# Mutating a minibinder against a CdiA nuclease domain protein

The target is a tRNA nuclease CdiA C-terminal domain-containing protein from Atopobiaceae, possibly just one domain of it. The site combines a β-strand near its C-terminus, neighbouring helices and an N-terminal loop.

Target sequence: MNPLHPVPGRGSVRYGKPKERLTGNEQTCVSHLESLGYQVEVLDEDLEKPANIDLRLGESGQLWEMKNVGDGKHAIEDNMRNAYHKWVRLGLDAPNETRVVMTSYGGMRSESEIVDEIRRRMRRYAANVIYIFRDGASSLFLGR

Starting binder, 70 residues: RRRRRRSDDDDDDDDEFYIELRIRRIPNGRLDFTAILYNGNDDLLFKKTGFTTFEAALQAARREIERRRQ

Predicted complex (target, then binder):
Amino acid sequence: MNPLHPVPGRGSVRYGKPKERLTGNEQTCVSHLESLGYQVEVLDEDLEKPANIDLRLGESGQLWEMKNVGDGKHAIEDNMRNAYHKWVRLGLDAPNETRVVMTSYGGMRSESEIVDEIRRRMRRYAANVIYIFRDGASSLFLGR
Amino acid sequence: RRRRRRSDDDDDDDDEFYIELRIRRIPNGRLDFTAILYNGNDDLLFKKTGFTTFEAALQAARREIERRRQ
């Protein structure tokens, strides 16, 4: 079974911390992932770790960071780089394992431009990106 | 990173492939999957919609890569 294999009707969410500790944007992102058929685990913070990643997705529990980007011209790259450095601080294989769920809730920037930029920028920072459109559709980019 | 000597670096990007899998809910509660393939120059190489499963869309993109590498 492919760990990242979303299956219609079989989405789920398990919270490792109270839902209320998520921002509204994060709650919306998690809800969309569930409706797309992903198995989602929201991770609690572990203060003993040098960084904390937000989610596990799929049966294998692959680690994924949530990032909401604004309209700034550096927002996509800055958020990807921030995620990349979390993998570095955790001693993980950042070039091959950094994975980001990206959203642009509250932003006004064209989603077609956002997706085009994600595709270009991810080559340096991330192996995979899920972009969730404001209407709840998604694009999964496989860079590695 | 080693490369053969060429007159134009753009040729290397034609050998790279990038997969995008788009997922959209349709009104009956089912998901529609789209497989999209690009090269390193962002040229669209392949797009096929209407898959009912993630795996079918992914495998369609992978088969297209394999065909192009021959």

All structures and binding calls here come from prediction, not measurement. The binder's first strand pairs with target S138, L140 and L142, while its second strand and helix lie against nearby surfaces. Mutations are always in the binder, and each variant is made from and compared with the incumbent, the best design so far.

## Y18I + E20V + L21I + R25P

Might Y18I + E20V + L21I + R25P weaken the starting binder?

Prediction: No, it binds more strongly and becomes the incumbent.

All four lie along the first strand. Y18 rests against target R123 and G143, whereas I18 covers R119, M122 and R123. V20 gives up a hydrogen bond to target S139 but stays against F141, and I21 keeps the backbone bond to target L140. P25 trades a hydrogen bond to target S35 for contact with A137. Isoleucine and valine favor strands and suit nonpolar neighbours, which may explain the gain, though no single mutation can be credited.

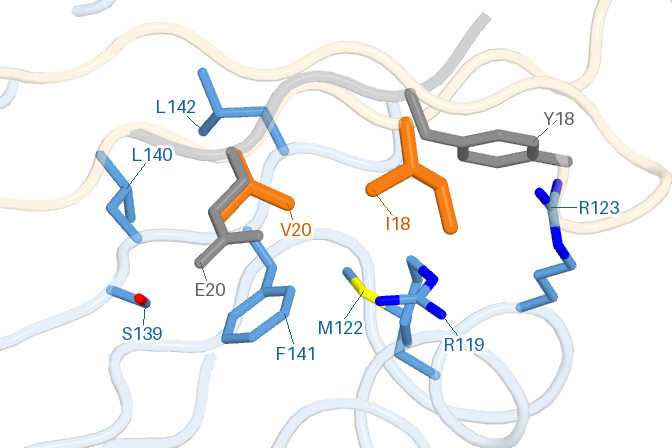
Y18I and E20V near target R119, M122, R123 and F141, with old side chains gray, new ones orange and target residues blue. The close-ups each come from a single predicted structure, whose polar contacts are dashed; the discussion ignores those that don't recur across predictions.

## F17D + R22Q + P25I + G29F

Is binding lost with F17D + R22Q + P25I + G29F?

Prediction: Yes, binding declines.

In the first strand, R22 and P25 lean against target F133 and A137 respectively, and their replacements lose those contacts. D17, like F17, only grazes the target, and the loop's new F29 finds no steady partner. Thinner packing along the strand may be the cost.

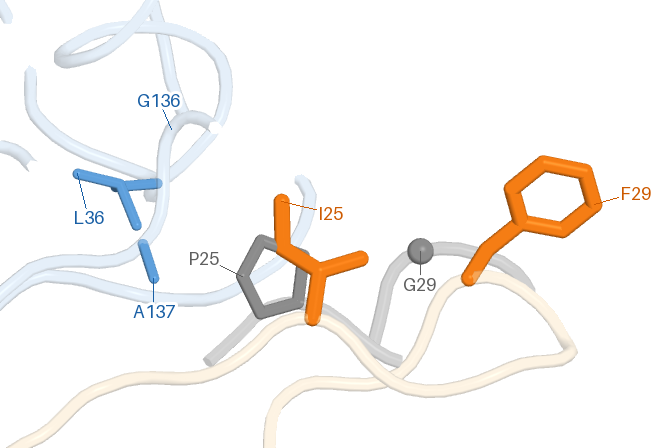
P25I and G29F with target L36, G136 and A137.

## R24L + D42A

What is the binding outcome of R24L + D42A?

Prediction: A large reduction.

Strand position 24 just brushes target A137 either way. Loop residue D42, however, forms a salt bridge with target R119 that alanine cannot make, and binder Y38 also loses its hydrogen bond to that arginine. The missing acid is the likelier cause.

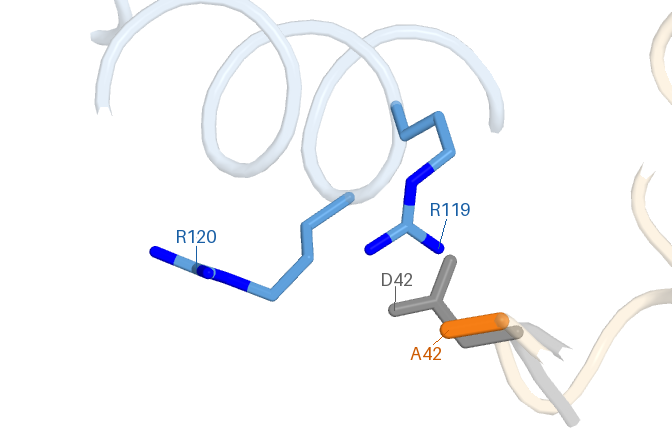
D42A beside target R119 and R120.

## E16Q + I19V + L31M + D42E

Should I expect E16Q + I19V + L31M + D42E to boost binding?

Prediction: No, expect about the same binding, so the incumbent stays.

These conservative swaps preserve most contacts. Q16 loses the salt bridge to target R123 but retains the backbone bond. V19 still pairs with and rests against target L142, and M31, in the second strand, touches target P8 and L36. E42 keeps the bridge to target R119, suggesting that either acid serves.

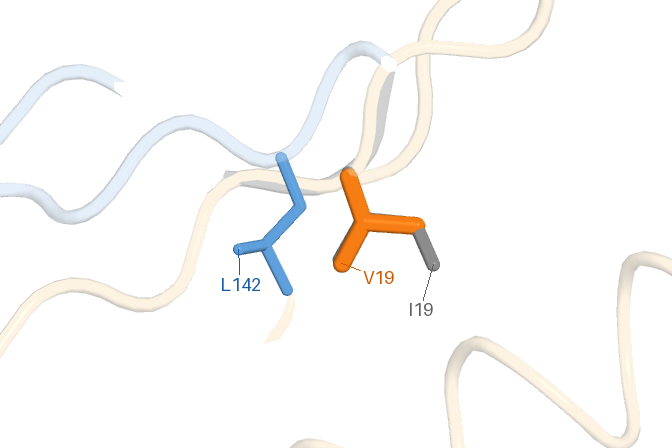
I19V beside target L142.

## I23M + P25Y + L31Y + D42E

Could you tell me whether I23M + P25Y + L31Y + D42E makes a weaker binder?

Prediction: Not weaker, just roughly equivalent.

M23 keeps the backbone bond to target S138 and reaches P6, P8 and L36. Y31 adds a hydrogen bond to the backbone of target S35, and E42 bridges both target R119 and R123. Y25 loses proline's contact with target A137. Gains and losses may cancel, and the incumbent is retained.

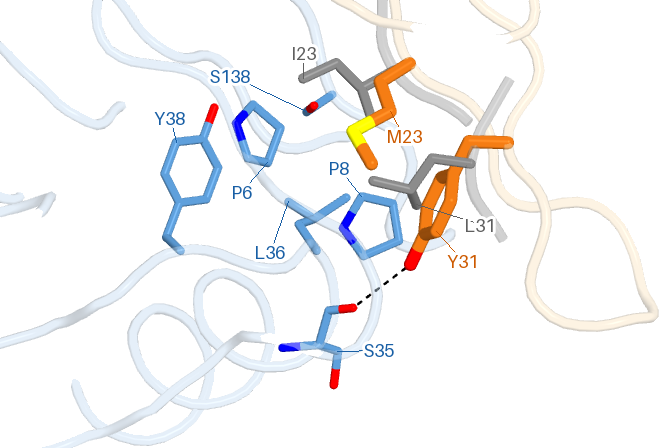
I23M and L31Y with target P6, P8, S35, L36 and S138.

## P25K + F33R + Y38D + E55F

Is binding lost with P25K + F33R + Y38D + E55F?

Prediction: Yes, binding falls sharply, and the complex cannot be modelled with confidence.

In the incumbent, P25 touches target A137 and binder Y38 lies along and hydrogen-bonds to target R119, while F33 and E55 skim the target's N-terminal loop. Replacing two second-strand aromatics with charges could disturb the fold or the interface, but there are no reliable new contacts to tell which.

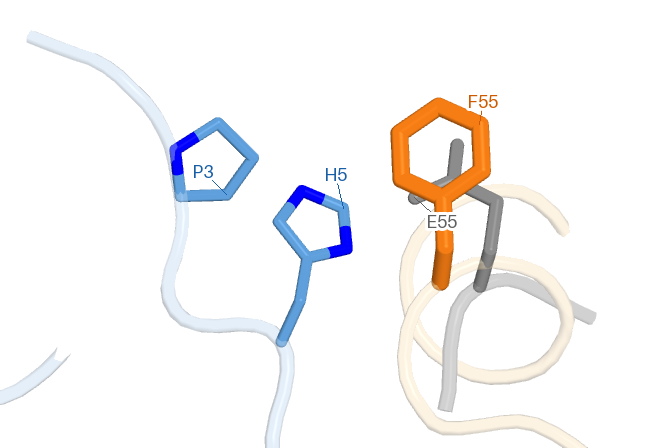
E55F near target P3 and H5.

## I18K + G40E + D42Y + R62N

What happens to binding with I18K + G40E + D42Y + R62N?

Prediction: A steep reduction.

K18 abandons isoleucine's contacts with target R119, M122 and R123, plausibly because a positive charge is unwelcome beside arginines. Y42 lies against target R119 and bonds to its backbone but cannot form the salt bridge. Loop position 40 and helix position 62 go from faint contact to none that persists. The changes at 18 and 42 look most costly.

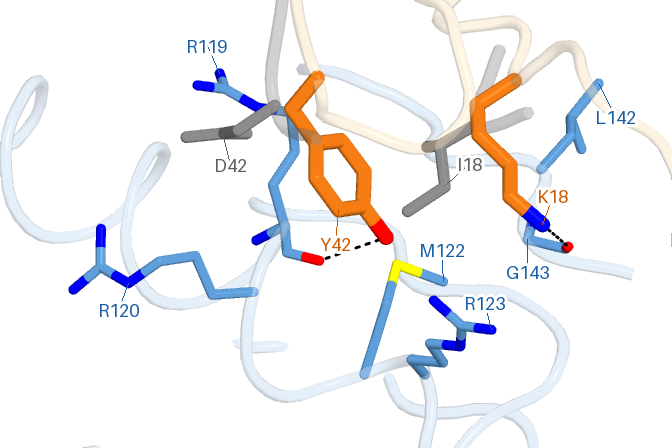
I18K and D42Y with target R119, R120, M122 and R123.

## I19L + R22E + Y38H + E55L

Should I expect I19L + R22E + Y38H + E55L to strengthen binding?

Prediction: No, expect no real change.

L19 keeps isoleucine's hold on target L142, and H38, another polar ring, reproduces tyrosine's packing and hydrogen bond at target R119. E22 loosens contact with target F133, while L55 picks up target N2. Binder R24 gains a salt bridge to target D135, perhaps offsetting the backbone bonds that binder E16 and N39 lose to target R123.

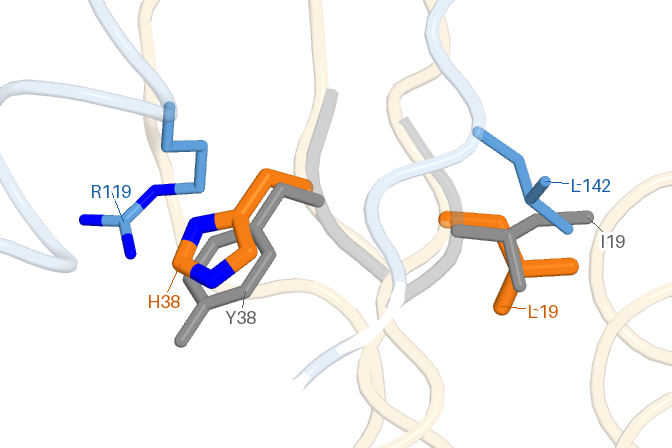
I19L and Y38H with target L142 and R119.

## F17H + R24N + Y38F + N39T

I wonder whether F17H + R24N + Y38F + N39T weakens binding?

Prediction: Yes, this is a weaker binder.

Positions 17 and 24 remain marginal contacts. F38 still lies against target R119 but lacks the hydroxyl for a hydrogen bond, and both T39 and E16 lose backbone bonds to target R123. The preceding variant tolerates losing those backbone bonds, so they are unlikely to be the whole explanation.

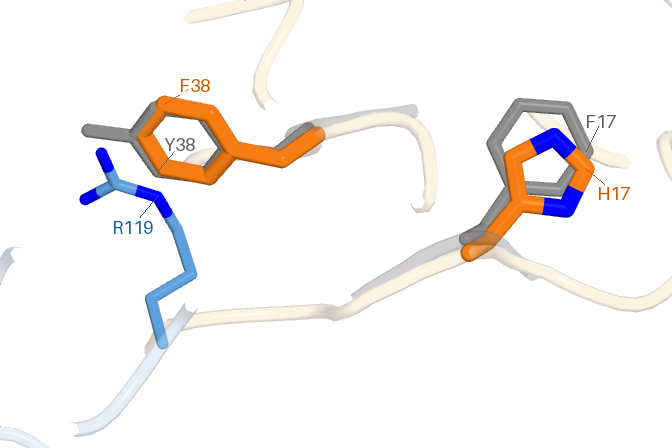
Y38F and F17H, with target R119 drawn.

## E16D + I23N + Y38Q + L58N

Does binding suffer with E16D + I23N + Y38Q + L58N?

Prediction: Yes, it declines greatly.

The shorter D16 loses its bonds to target R123, and Q38 touches target R119 without hydrogen-bonding. N23 keeps the backbone bond to target S138, but puts an amide where nonpolar side chains can reach target P6 and L36. Helix position 58 scarcely touches the target either way, so N58 might instead harm the binder's own packing.

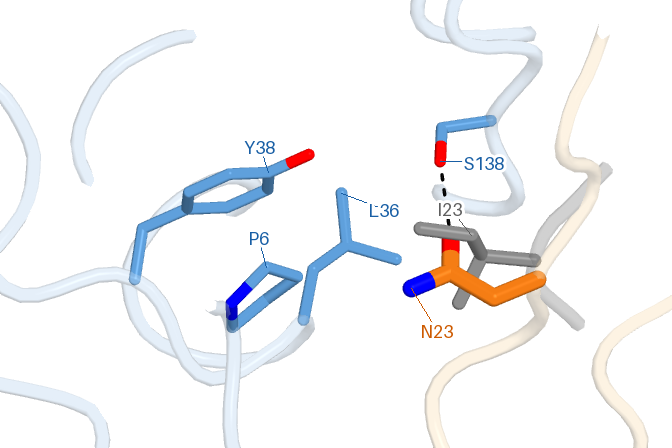
I23N among target P6, L36, Y38 and S138.

## R62E + I65V

What is the binding outcome of R62E + I65V?

Prediction: An improvement, making this variant the incumbent.

Both sit in the helix. R62 only grazes target N2, whereas E62 forms a salt bridge with target R144. That terminal residue also gains a backbone bond with binder F17 and contact with I19, extending the strand pairing. Position 65 has no steady target contact before or after, so the charge reversal is the likelier cause. The gain comes despite losing the binder's E16 backbone bond to target R123 and its Y38 hydrogen bond to target R119.

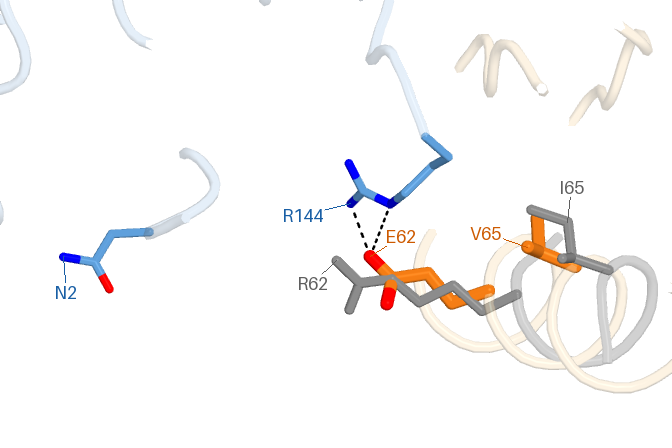
R62E and I65V with target N2 and R144.

## I21M + D42E + E55G + L58V

Should I expect I21M + D42E + E55G + L58V to boost binding?

Prediction: No, expect a decline.

M21 keeps the backbone bond to target L140, and E42 keeps the bridge to target R119. G55 loses the incumbent's hydrogen bond and packing with target H5, while V58 remains a marginal contact. Glycine and valine both suit helices less than the residues they replace, so a less stable helix may contribute.

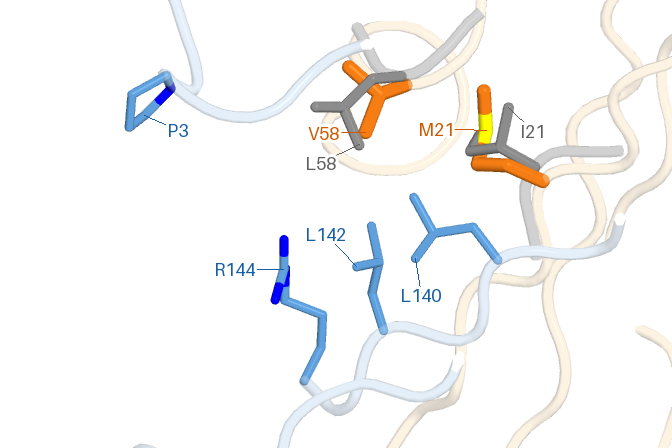
I21M and L58V with target P3, L140, L142 and R144.

## D42I + E55R

Might D42I + E55R make this a weaker binder?

Prediction: Yes, it is weaker.

I42 touches target R119 but cannot pair with its charge, and R55 gives up the hydrogen bond to target H5. A new salt bridge between binder R22 and target E111 apparently does not compensate. As with alanine and tyrosine, a neutral residue at 42 accompanies a predicted loss.

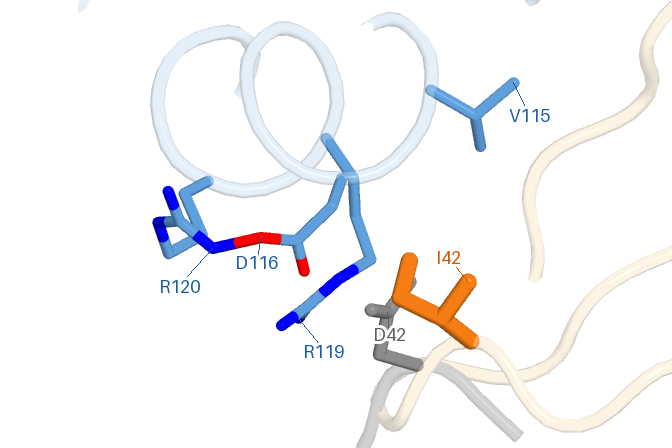
D42I near target V115, D116, R119 and R120.

## L31M + E55R

Is binding lost with L31M + E55R?

Prediction: No, it is essentially preserved.

M31 stays against target P8 but here leaves L36, and R55 again only brushes target H5. The hydrogen bond from E55 therefore seems dispensable, which points to D42I as the main liability in the preceding variant.

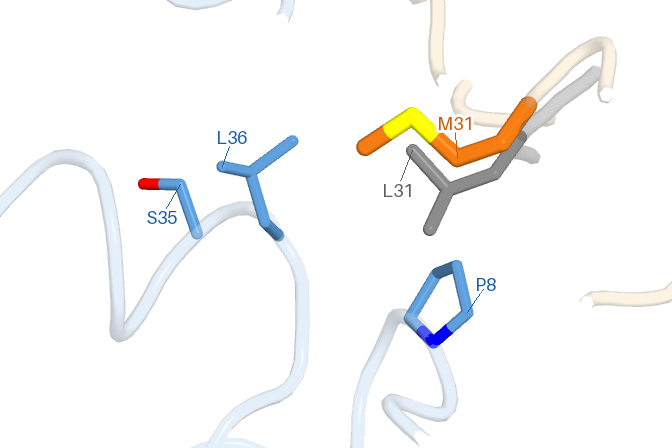
L31M with target P8, S35 and L36.

## R3L + E16K

How does binding respond to R3L + E16K?

Prediction: No meaningful shift.

Position 3, in the binder's N-terminal tail, has no lasting target contact as either residue. K16 replaces the salt bridge to target R123 with simple packing. Since even a charge reversal is tolerated, this bridge probably matters less than the one at 42.

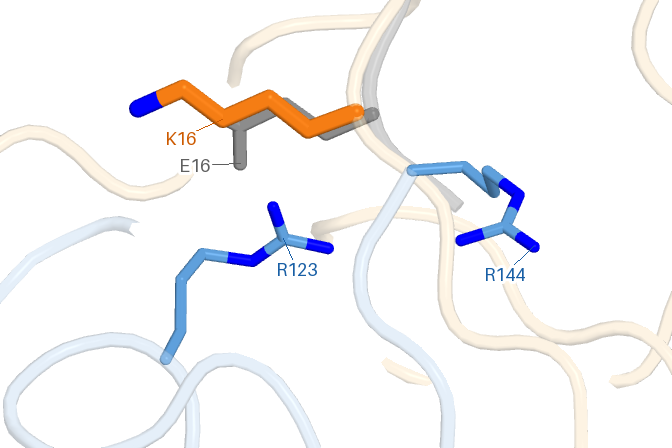
E16K near target R123 and R144.

## R2W + R3Q + V20H + G29F

Should I expect a boost from R2W + R3Q + V20H + G29F?

Prediction: No, expect binding to stay about level.

Unlike the unengaged R2, W2 spreads over target M122, R123, A127, G143 and R144, and its backbone bonds to target N96. H20 keeps target F141, adds V115 and hydrogen-bonds to S139. Q3 and F29 make little or no contact. Meanwhile, binder I19 and I23 lose their packing with target L142 and L36, which may cancel the additions. The incumbent stays.

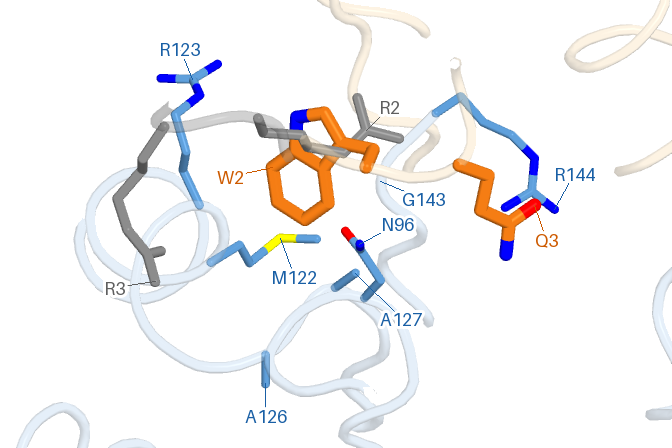
R2W and R3Q near target N96, M122, R123 and R144, with the old binder laid onto the new pose.

## R3E + I19N + G29V + E55M

Could you tell me whether R3E + I19N + G29V + E55M weakens binding?

Prediction: Yes, it makes a much weaker binder.

E3 and V29 have no steady target partners, and M55 loses target H5, a loss tolerated earlier. N19 still pairs with and touches target L142 but loses R144. These modest contact changes do not fully explain the drop. Since valine and leucine are tolerated at 19, a polar amide against the target's leucine is a plausible cause.

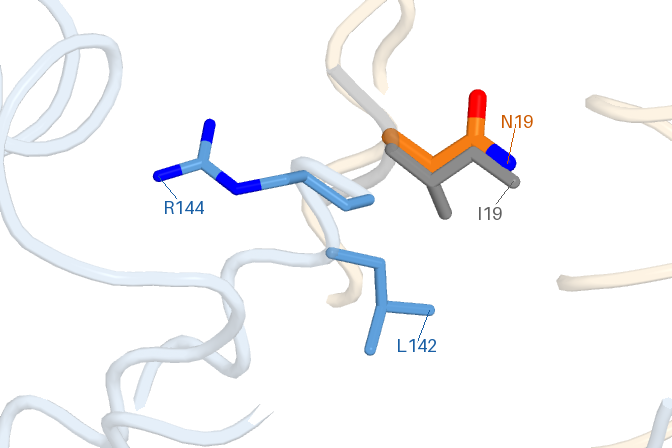
I19N beside target L142 and R144.

## The final design

The best design overall carries Y18I + E20V + L21I + R25P + R62E + I65V. It is predicted to bind far better than the start, with a confidently modelled interface.

Final sequence: RRRRRRSDDDDDDDDEFIIVIRIRPIPNGRLDFTAILYNGNDDLLFKKTGFTTFEAALQAAEREVERRRQ

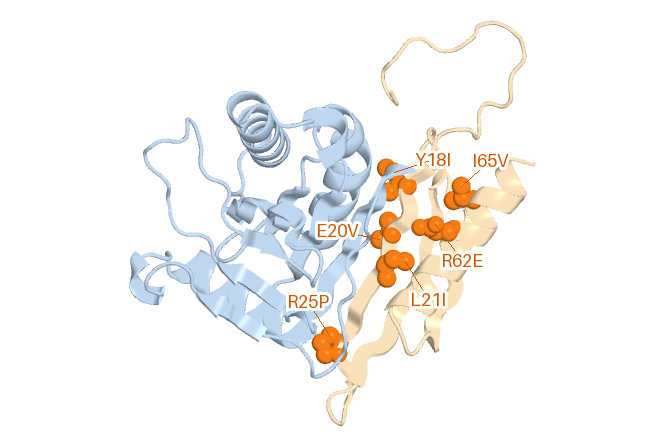
The final complex, with the target pale blue, the binder pale orange and side chains that differ from the start as orange spheres.

## What the target wants

The predictions favor a binder strand whose positions 17, 19, 21 and 23 pair with the backbones of target R144, L142, L140 and S138. They favor nonpolar side chains along it: isoleucine at 18 against target R119, M122 and R123, an aliphatic residue at 19 against L142, and isoleucine or methionine at 23 near L36. Binder V20 covers target F141, though histidine also fits. Binder L31, F33 and F54 cover the patch around target P6 and P8.

They also favor acids facing the target's arginines, with aspartate or glutamate at 42 for R119 and glutamate at 62 for R144. A tyrosine or histidine ring at 38 suits target R119. Binder positions 3, 16 and 55 appear more forgiving.

The changes to avoid, each seen only alongside other mutations, are a neutral residue at 42, lysine at 18, asparagine at 19 or 23, and charges replacing the aromatics at 33 and 38. Extra contacts alone do not guarantee better predicted binding.